The target is the urease operon transcriptional activator from Oscillospiraceae.

Target sequence: MELHALGLNYSHDGSFDIRRPNGSGDNLLLIFKSSAVVRLHGREYSVSPDSAILYKKGTEQIYRACKGFYINHWLHFDCDDMLTRDYSLPYDTIFMLSDAEKTEDILSTISRLSLSESGRREDYIELMLRMLLIRLGEEYSLSKSGQPPRKRSHYADALERLRADIYSSPSGSRNIADMAKTLSVSPSHFQYLYTSRFGVSCYEDILCARMKNAEYYLLSTDMTVKNIAAVCGYENDVHFMRQFKRKYNMTPSQFRFKNKK

Starting nanobody, numbered sequentially along the chain: QVQLQESGGGLVQAGGSLRLSCAASGNISINSAMGWYRQAPGKERELVAGISSNGLTKYADSVKGRFTISRDNAKNTVYLQMNSLKPEDTAVYYCAVSLDGGFSNRGQYDYWGQGTQVTVSS

Predicted complex (target, then binder):
């Protein structure tokens, strides 16, 4: 199996609309983190957050936002058809994830490995892709057992919109009290609702979104680390450096040197 | 809804340099990936260089160390700096965009430019 690319918590506005009538030339895994519309087998389906699909090579890939925002995880790779069969994971089939956090942990590990300089990087990624397929096969089996989906909170749409906003505009001032006010709840209740819905804190999502922007500026511009910290919403570049090193296990300068080719 | 316009092609002597630019019009987010492909006469279109939304780059083996891809998201523009040009680099060069932020050498791009000719003389 070969990894091509992946993205976690990719945010788009309501104009997001993918139309690949002959697919992407590889396998594509999608995990929806917002409501969406998928066209499959000549029909349109409304999918809920934490729905997944693994596209077979050559299958049409037609999916779009159905609200003013869209967020997903995606993985472009070459999969072996025997492995999906061996793990009871169907192609071109929408199913619900009962425990998206475990699947996301695997994807996060693959993301970190894809940026490493380990001599065994490709071997580690191969093993993690196998673990991902095994986990998805187990999730598909659970979905077939008729296990009911988790109850949807009346805050769910507002929380999903807020998370999409964090990943599209992370550098601004992000105040828990202001975000709680938009939901008409206390700050402590907001933190509970957010963490219960997404499995991560709002602060952690802001951090991840800011680090994603920092990656972009490091690799796509010649901006100084100090200026990158400022545009990513840090007043203190020492704090930025510590957070970046914790996330990437190297300094921003090391990251740029190793990855800007 | 996305239109791609390549520029910077032309005739150059071997050992010379060119810089290709591709400006995207329409709604291109910072989450899009961009890349360059080329097609020589009688050959299949091949990946030259790609840059993902997070800045991860990929190069064909034939151009590693000589070509550099970069992007300016404020201008929705991708660049290909081509140094130490060889006659075998002669081709039409195409810009491509992937809306979902991923790329592969297997043609996952959603939009393509019309191409710009690069000719390297000995």
């Amino acid at each position: 199996m070969e990894l091509h690319a992946l993205g976690l918590n990719y945010s788009h506005d309501g104009s997001f609309d993918i139309r690949r009538p002959n697919g992407s030339g590889d396998n594509l895994l999608l995990i929806f983190k917002s409501s969406a519309v998928v066209r499959l087998h000549g029909r349109e389906y409304s999918v809920s957050p934490d729905s997944a699909i693994l596209y077979k090579k050559g299958t049409e890939q037609i999916y779009r936002a159905c609200k003013g925002f869209y967020i997903n995880h995606w993985l472009h790779f070459d999969c072996d058809d025997m492995l999906t069969r061996d793990y009871s994971l169907p192609y071109d089939t929408i199913f619900m994830l009962s425990d998206a956090e475990k699947t996301e942990d695997i994807l996060s590990t693959i993301s970190r490995l894809s940026l490493s300089e380990s001599g065994r990087r490709e071997d580690y990624i191969e093993l993690m892709l196998r673990m991902l397929l095994i986990r998805l096969g187990e999730e598909y089996s659970l979905s077939k057992s008729g296990q009911p989906p988790r109850k949807r909170s009346h805050y769910a749409d507002a929380l999903e919109r807020l998370r999409a906003d964090i990943y599209s505009s992370p550098s601004g001032s992000r105040n828990i009290a202001d975000m709680a006010k938009t939901l008409s709840v206390s700050p402590s209740h907001f933190q509970y609702l957010y963490t219960s819905r997404f499995g991560v804190s709002c602060y952690e999502d802001i951090l991840c979104a800011r680090m994603k922007n920092a990656e972009y500026y490091l690799l796509s511009t010649d901006m100084t680390v100090k200026n990158i910290a400022a545009v990513c919403g840090y007043e203190n570049d020492v704090h930025f450096m510590r957070q970046f090193k914790r996330k990437y296990n190297m300094t921003p300068s090391q990251f740029r040197f190793k990855n800007k080719k | 809804q996305v239109q791609l316009q390549e520029s910077g092609g032309g005739l150059v002597q071997a050992g010379g340099s060119l810089r290709l630019s591709c400006a995207a019009s329409g709604n291109i987010s910072i989450n899009s990936a961009m890349g360059w492909y080329r097609q020589a006469p009688g050959k299949e279109r091949e990946l030259v260089a790609g840059i993902s939304s997070n800045g991860l780059t990929k190069y064909a083996d034939s151009v590693k160390g000589r070509f550099t891809i970069s992007r300016d998201n404020a201008k929705n523009t991708v660049y290909l700096q081509m140094n130490s040009l060889k006659p075998e680099d002669t081709a039409v060069y195409y810009c491509a965009v992937s809306l979902d932020g991923g790329f592969s050498n297997r043609g996952q791009y959603d939009y393509w430019g019309q191409g710009t000719q690069v000719t390297v003389s000995s």

Nothing here is measured in a lab: every structure and every effect is a computed prediction.

Trial 1 makes G102A, F103L and Q108H in the binder's CDR3. Gly102 grazes the target's Ala5, Trp74 and His76, Phe103 grazes His4 and Ala5, and Gln108 shares a backbone hydrogen bond with Ser24. If these changes are introduced, the predicted verdict for binding is improvement, and the variant becomes the current lead. Ala102 now packs against the target's Trp74, while Leu103 stays peripheral. His108 hydrogen-bonds to Arg20 and rests against it and Ser24. A methyl on an aromatic ring and a new polar contact could both help, but neither is tested alone.

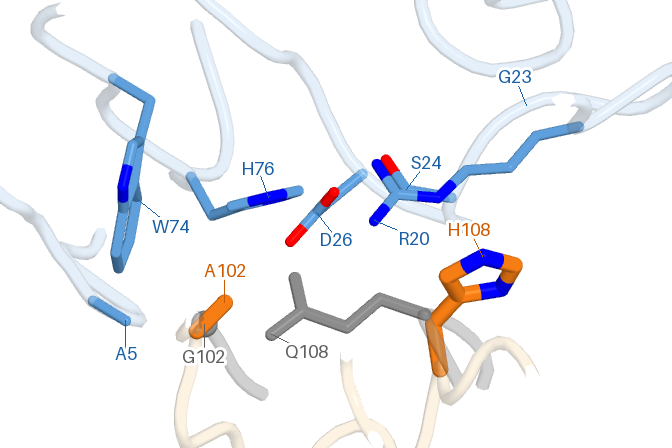
Q108H and G102A near the target's Arg20, Ser24 and Trp74, with old side chains gray, new ones orange and target residues blue. Dashes in these pictures mark polar contacts in a single prediction; the description keeps to bonds found in a majority of the models.

Trial 2 makes N27H in CDR1, where Asn27 brushes the target's loop residue Ser15. The predicted outcome is essentially no change in affinity, so the current lead stays. His27 lies against the target's Asp13 and hydrogen-bonds to it. This may be an exposed edge, where a new hydrogen bond merely replaces one with water.

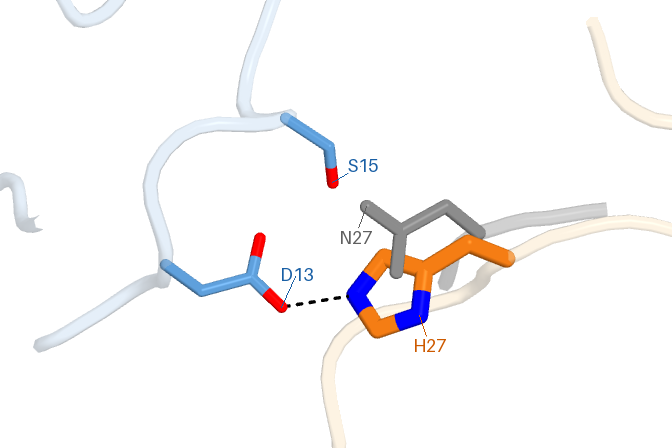
N27H near the target's Asp13 and Ser15, with the old binder laid onto the new pose.

Trial 3 combines K58Q in CDR2 with G101V and A102V in CDR3. Lys58 lightly touches the target's His4, Gly101 skims Tyr10 and Trp74, and Ala102 packs against Trp74. I'd call this set a heavy loser for predicted binding, and it is dropped. The model finds no reliable placement for the binder. Two adjacent branched side chains may crowd the target's aromatic rings, though the three changes cannot be separated here.

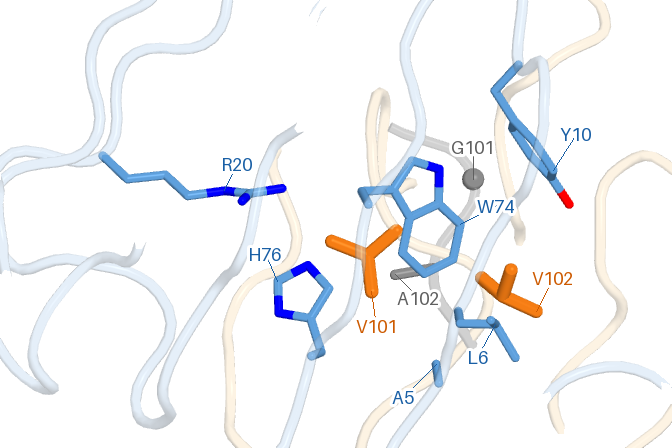
G101V and A102V near the target's Tyr10, Trp74 and His76, laid onto the earlier pose.

Trial 4 makes R106S in CDR3. Arg106 forms salt bridges with the target's Glu2 and Asp78, packs and hydrogen-bonds with His4, and sits near the like-charged Lys57. When R106S is modeled, the complex is destabilized, so Arg106 stays. Ser106 only grazes the target's Ser24 and Gly25. Elsewhere, the binder's Ser53, Asn73 and Ala102 gain packing against Tyr10, Tyr216 and His76, respectively. That apparently does not make up for losing a long, positive side chain that reaches two acids.

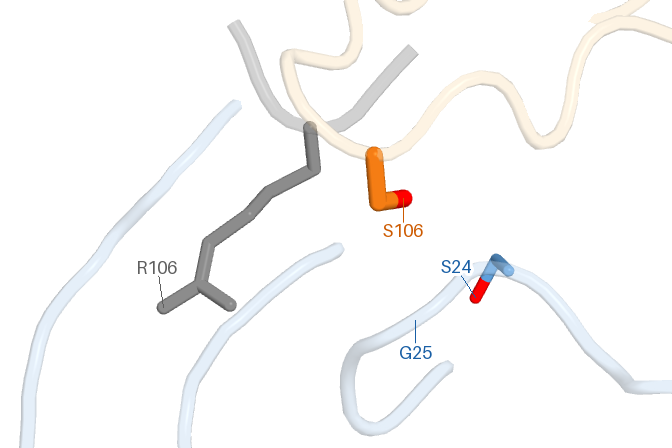
R106S near the target's Ser24 and Gly25, with the old binder laid onto the new pose.

Trial 5 pairs N31K in CDR1 with K58R in CDR2. Asn31 packs against the target's Tyr10 and hydrogen-bonds to the backbone of Ser11, while Lys58 just reaches His4. With these changes, the binder's predicted hold loosens sharply, and neither is kept. Lys31 lies against Ser11 and His12 without the backbone bond, and the binder's Ser29 loses its hydrogen bond to His12. Arg58 is as marginal as the lysine was. Suspicion falls on position 31, where a short amide seems to suit the target's strand, but the pairing leaves this unproven.

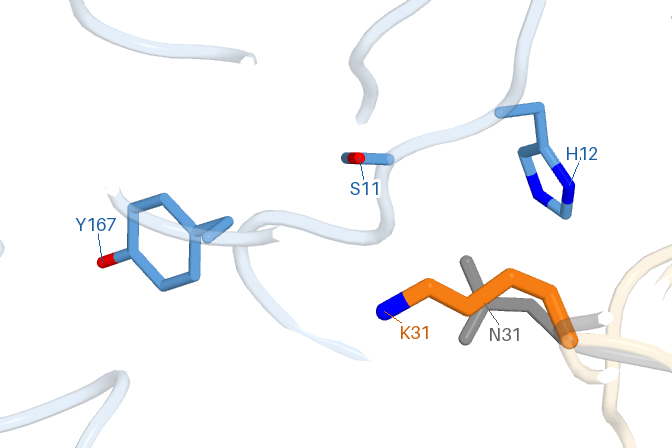
N31K near the target's Ser11 and His12, with the old binder laid onto the new pose.

Trial 6 makes D100N and G101E in CDR3. Asp100 forms a salt bridge with the target's Arg20, a hydrogen bond to His76 and a backbone hydrogen bond to Trp74. Gly101 sits lightly against Tyr10 and Trp74. The variant is predicted to be a far worse binder than the current lead and is set aside. No trustworthy pose emerges. Asparagine removes the charge facing Arg20, and glutamate puts bulk and charge beside two rings, so either could be responsible.

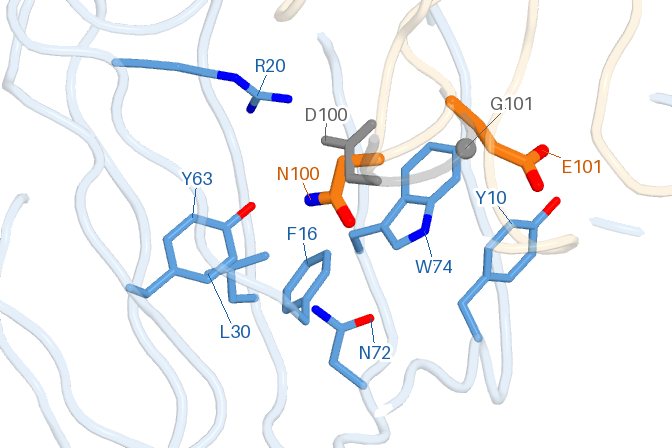
D100N and G101E near the target's Tyr10, Arg20 and Trp74, laid onto the earlier pose.

Trial 7 makes L99W, A102S and L103A in CDR3. Leu99 packs against the target's Ile18 and Ala102 against Trp74, while Leu103 skirts His4 and Ala5. If these go in, the predicted verdict is severe impairment, so the current lead stands. The binder cannot be placed with confidence. Tryptophan may be too large beside Ile18, and serine may suit Trp74 less well than alanine does, but both are guesses.

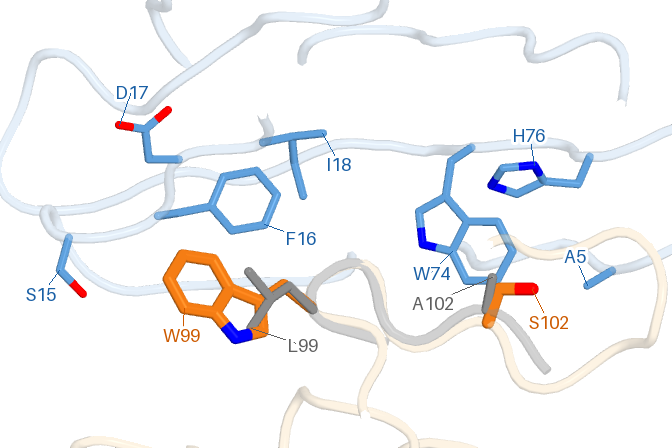
L99W and A102S near the target's Ile18 and Trp74, laid onto the earlier pose.

Trial 8 pairs N27L in CDR1 with L103P in CDR3. Both old residues make only slight contact, Asn27 with the target's Ser15 and Leu103 with His4 and Ala5. The predicted outcome is a large loss of affinity, and the pair is discarded. There is no dependable pose, and such faint contacts do not explain the loss. Proline restricts the backbone and could distort CDR3, although Leu27 is not cleared.

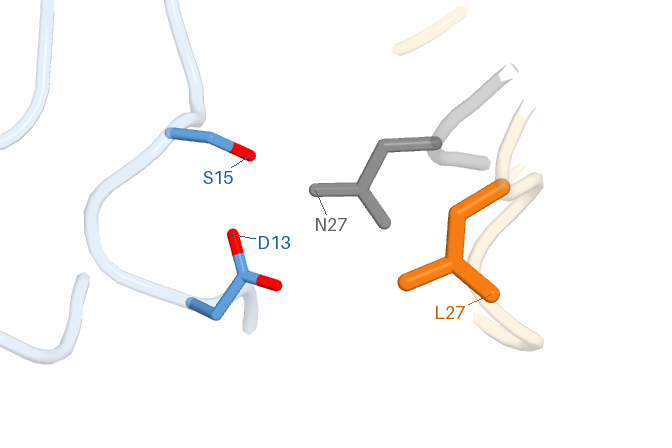
N27L near the target's Asp13 and Ser15, laid onto the earlier pose.

Trial 9 makes D100N and D110G in CDR3. Both aspartates form salt bridges with the target's Arg20, and Asp100 also bonds to Trp74 and His76. I'd call this pair a major loser for predicted binding, and both aspartates stay. The model settles on no convincing complex. Arg20 is left without either acidic partner, a plausible cause, though the share of each is unknown.

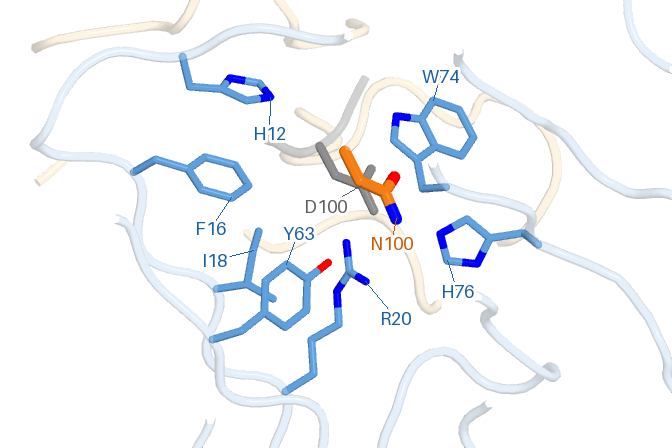
D100N near the target's Arg20, Trp74 and His76, laid onto the earlier pose.

Trial 10 makes G101S, at the CDR3 glycine that skims the target's Tyr10 and Trp74. When it is modeled, the complex is strongly destabilized, and the change is dropped. Ser101 packs against Tyr10, but the binder's Asn31 loses its own packing there and Ser29 loses its hydrogen bond to His12. Even a small side chain seems to displace CDR1, so one contact gained comes at the expense of others.

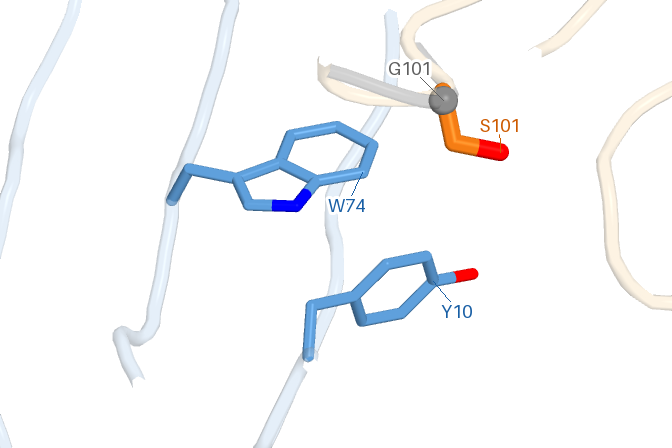
G101S near the target's Tyr10 and Trp74, with the old binder laid onto the new pose.

Trial 11 makes D100L and R106G in CDR3. Asp100 engages the target's Arg20, Trp74 and His76, while Arg106 engages Glu2, His4 and Asp78. With these changes, the predicted hold loosens greatly, and the current lead is retained. No credible pose is found. Leucine cannot make aspartate's side-chain bonds and glycine has no side chain to reach the acids, so losing both sets of salt bridges is a likely cause.

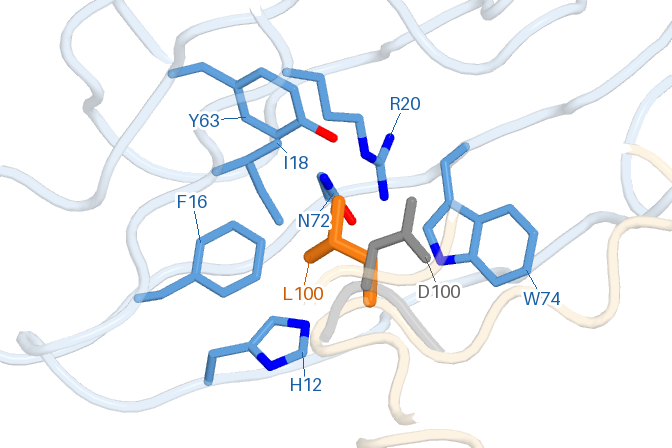
D100L near the target's Arg20 and Trp74, laid onto the earlier pose.

Trial 12 makes G101P and A102M in CDR3, where Gly101 grazes the target's Tyr10 and Trp74 and Ala102 rests on Trp74. This variant is predicted to bind far worse than the current lead and goes no further. Its placement is unresolved. Proline may forbid a backbone shape that glycine allows, and methionine may overfill the space beside Trp74.

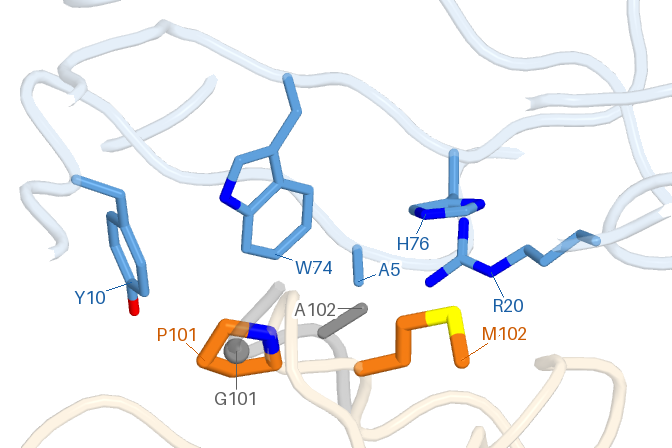
G101P and A102M near the target's Tyr10, Trp74 and His76, laid onto the earlier pose.

Trial 13 makes G101R at the same light contact with the target's Tyr10 and Trp74. If it is introduced, the predicted verdict is severe impairment, and glycine stays. The model offers no reliable complex. Positive charge might be unwelcome near the target's Arg20, but neutral serine also fares badly, so limited room or backbone strain is the simpler inference.

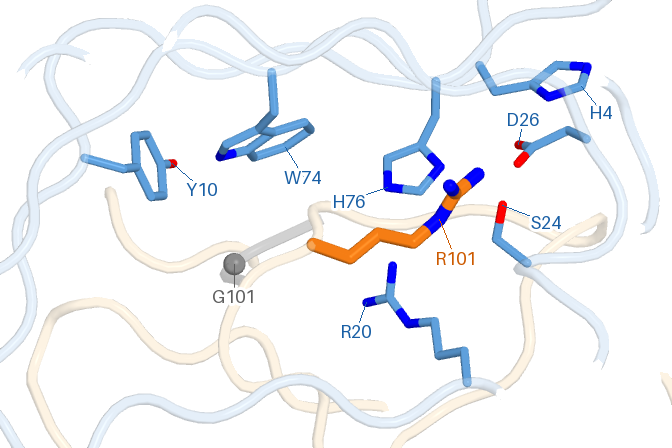
G101R near the target's Tyr10, Arg20 and Trp74, laid onto the earlier pose.

Trial 14 makes L99Q in CDR3, where Leu99 packs against the target's strand residue Ile18. The predicted outcome is a gain of affinity, and this variant becomes the current lead. Gln99 only brushes the target's His12, Phe16 and Ile18, so the contacts do not explain the gain. A flexible, polar side chain may simply sit more comfortably at a partly exposed site.

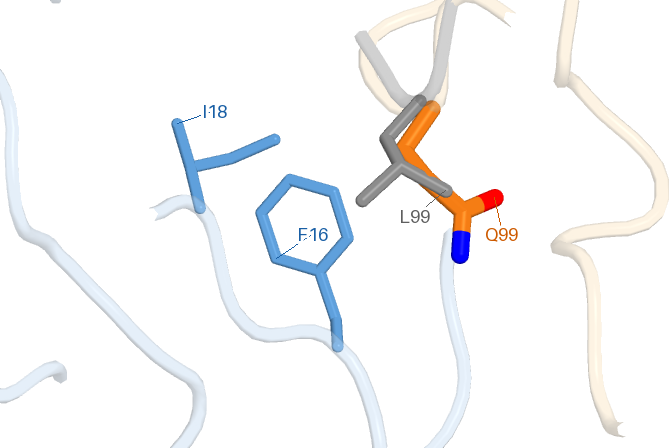
L99Q near the target's Phe16 and Ile18, with the old binder laid onto the new pose.

Trial 15 makes G101V in the new lead, where Gly101 still grazes the target's Tyr10 and Trp74. I'd call it a heavy loser for predicted binding, and it is not kept. No dependable pose results. Valine alone could therefore account for the loss in trial 3. With polar, charged and hydrophobic replacements all faring badly, the position appears to need the absence of a side chain.

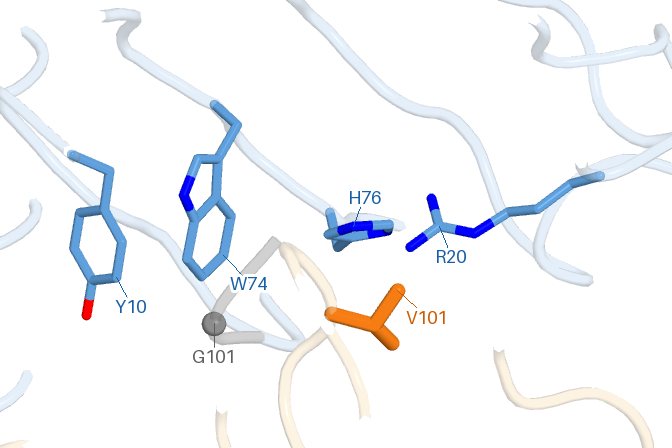
G101V near the target's Tyr10 and Trp74, laid onto the earlier pose.

Trial 16 makes Q99S, G101F and A102Y in CDR3. Gln99 lightly touches the target's His12, Phe16 and Ile18, Gly101 skims Tyr10 and Trp74, and Ala102 packs against Trp74 and His76. When the set is modeled, the complex is greatly destabilized, so the current lead stands. The binder's position is uncertain. Two new rings probably overcrowd the surface, but replacing Gly101 could be enough, so little is learned about the other two positions.

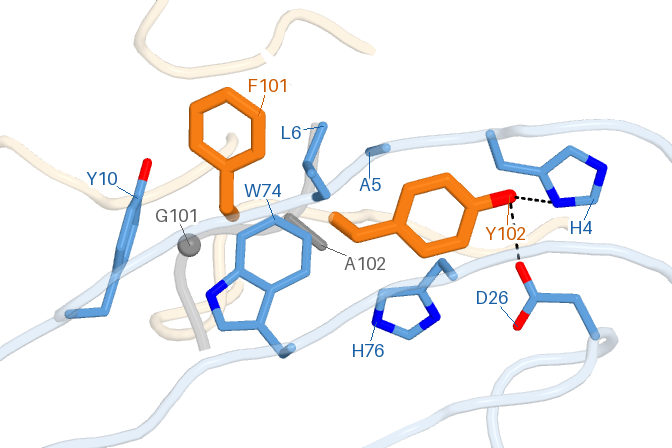
G101F and A102Y near the target's Tyr10, Trp74 and His76.

Trial 17 pairs N54D in CDR2 with S104A in CDR3. Asn54 meets a target helix, hydrogen-bonding to Glu215, packing against Tyr216 and sharing a backbone hydrogen bond with it. Ser104 packs against the target's His4. With these changes, the predicted hold tightens, and both enter the current lead. Ala104 still rests on His4. Asp54 keeps the backbone bond but lies against the like-charged Glu215, which would normally be unfavorable.

Elsewhere, the binder's Ser29 gains a hydrogen bond to the backbone of Ser11, and its framework Arg71 gains a backbone hydrogen bond to Tyr216. The binder's Asn27 trades a hydrogen bond to Ser15 for packing, and Arg106 loses its bonds to Glu2 and His4. The gain may come from a small resettling of the whole binder, and neither change can be credited alone.

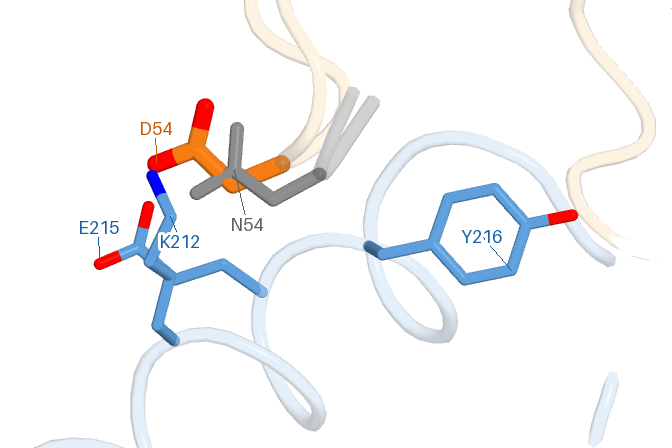
N54D near the target's Lys212, Glu215 and Tyr216.

The best design overall carries N54D, L99Q, G102A, F103L, S104A and Q108H. It has a confidently modeled interface and is predicted to bind far better than the starting nanobody.

Final sequence: QVQLQESGGGLVQAGGSLRLSCAASGNISINSAMGWYRQAPGKERELVAGISSDGLTKYADSVKGRFTISRDNAKNTVYLQMNSLKPEDTAVYYCAVSQDGALANRGHYDYWGQGTQVTVSS

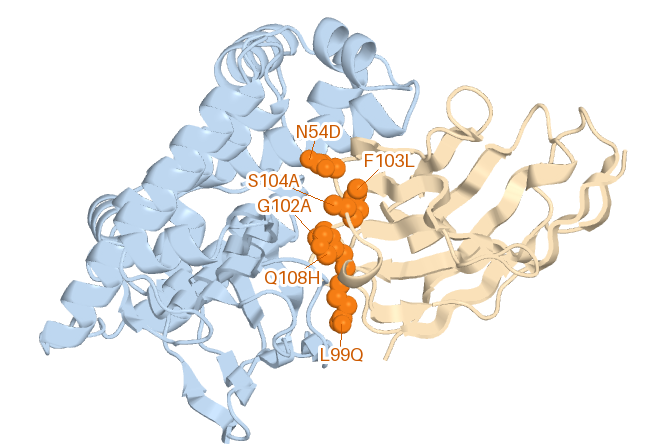
The whole final complex, with the target pale blue, the binder pale orange and side chains that differ from the start as orange spheres.

For this target, the predictions favor a CDR3 that lays small residues against the strands bearing Tyr10, Trp74 and His76 and brings acids to Arg20. The binder's Asp100 and Asp110 supply those acids, and every variant lacking Asp100 fares far worse, though always alongside another change. The clearest requirement is glycine at 101. Alanine at 102 fits against Trp74 and His76, and alanine at 104 against His4.

Polar side chains are favored around this core. In the final model, the binder's Gln99 hydrogen-bonds to the backbone of the target's Asp17 and packs against Ile18. Asn105 bonds to His4 and Asp26, and His108 to Arg20, Asp26 and His76. In CDR1, the short polar Ser29 and Asn31 bond to the backbone of the target's Ser11. Against the target's helices, the binder's Asp54, Arg71 and Asn73 make backbone hydrogen bonds with Tyr216, while Leu56 offers a hydrophobic surface to Leu115 and Leu219. Arginine is preferred to serine at 106, although its contacts fade in the final model.

The predictions argue against any side chain at 101 and against removing the acids facing Arg20. Less firmly, since these come only in combinations, they disfavor bulk at 99 or 102, proline at 103 and lysine at 31.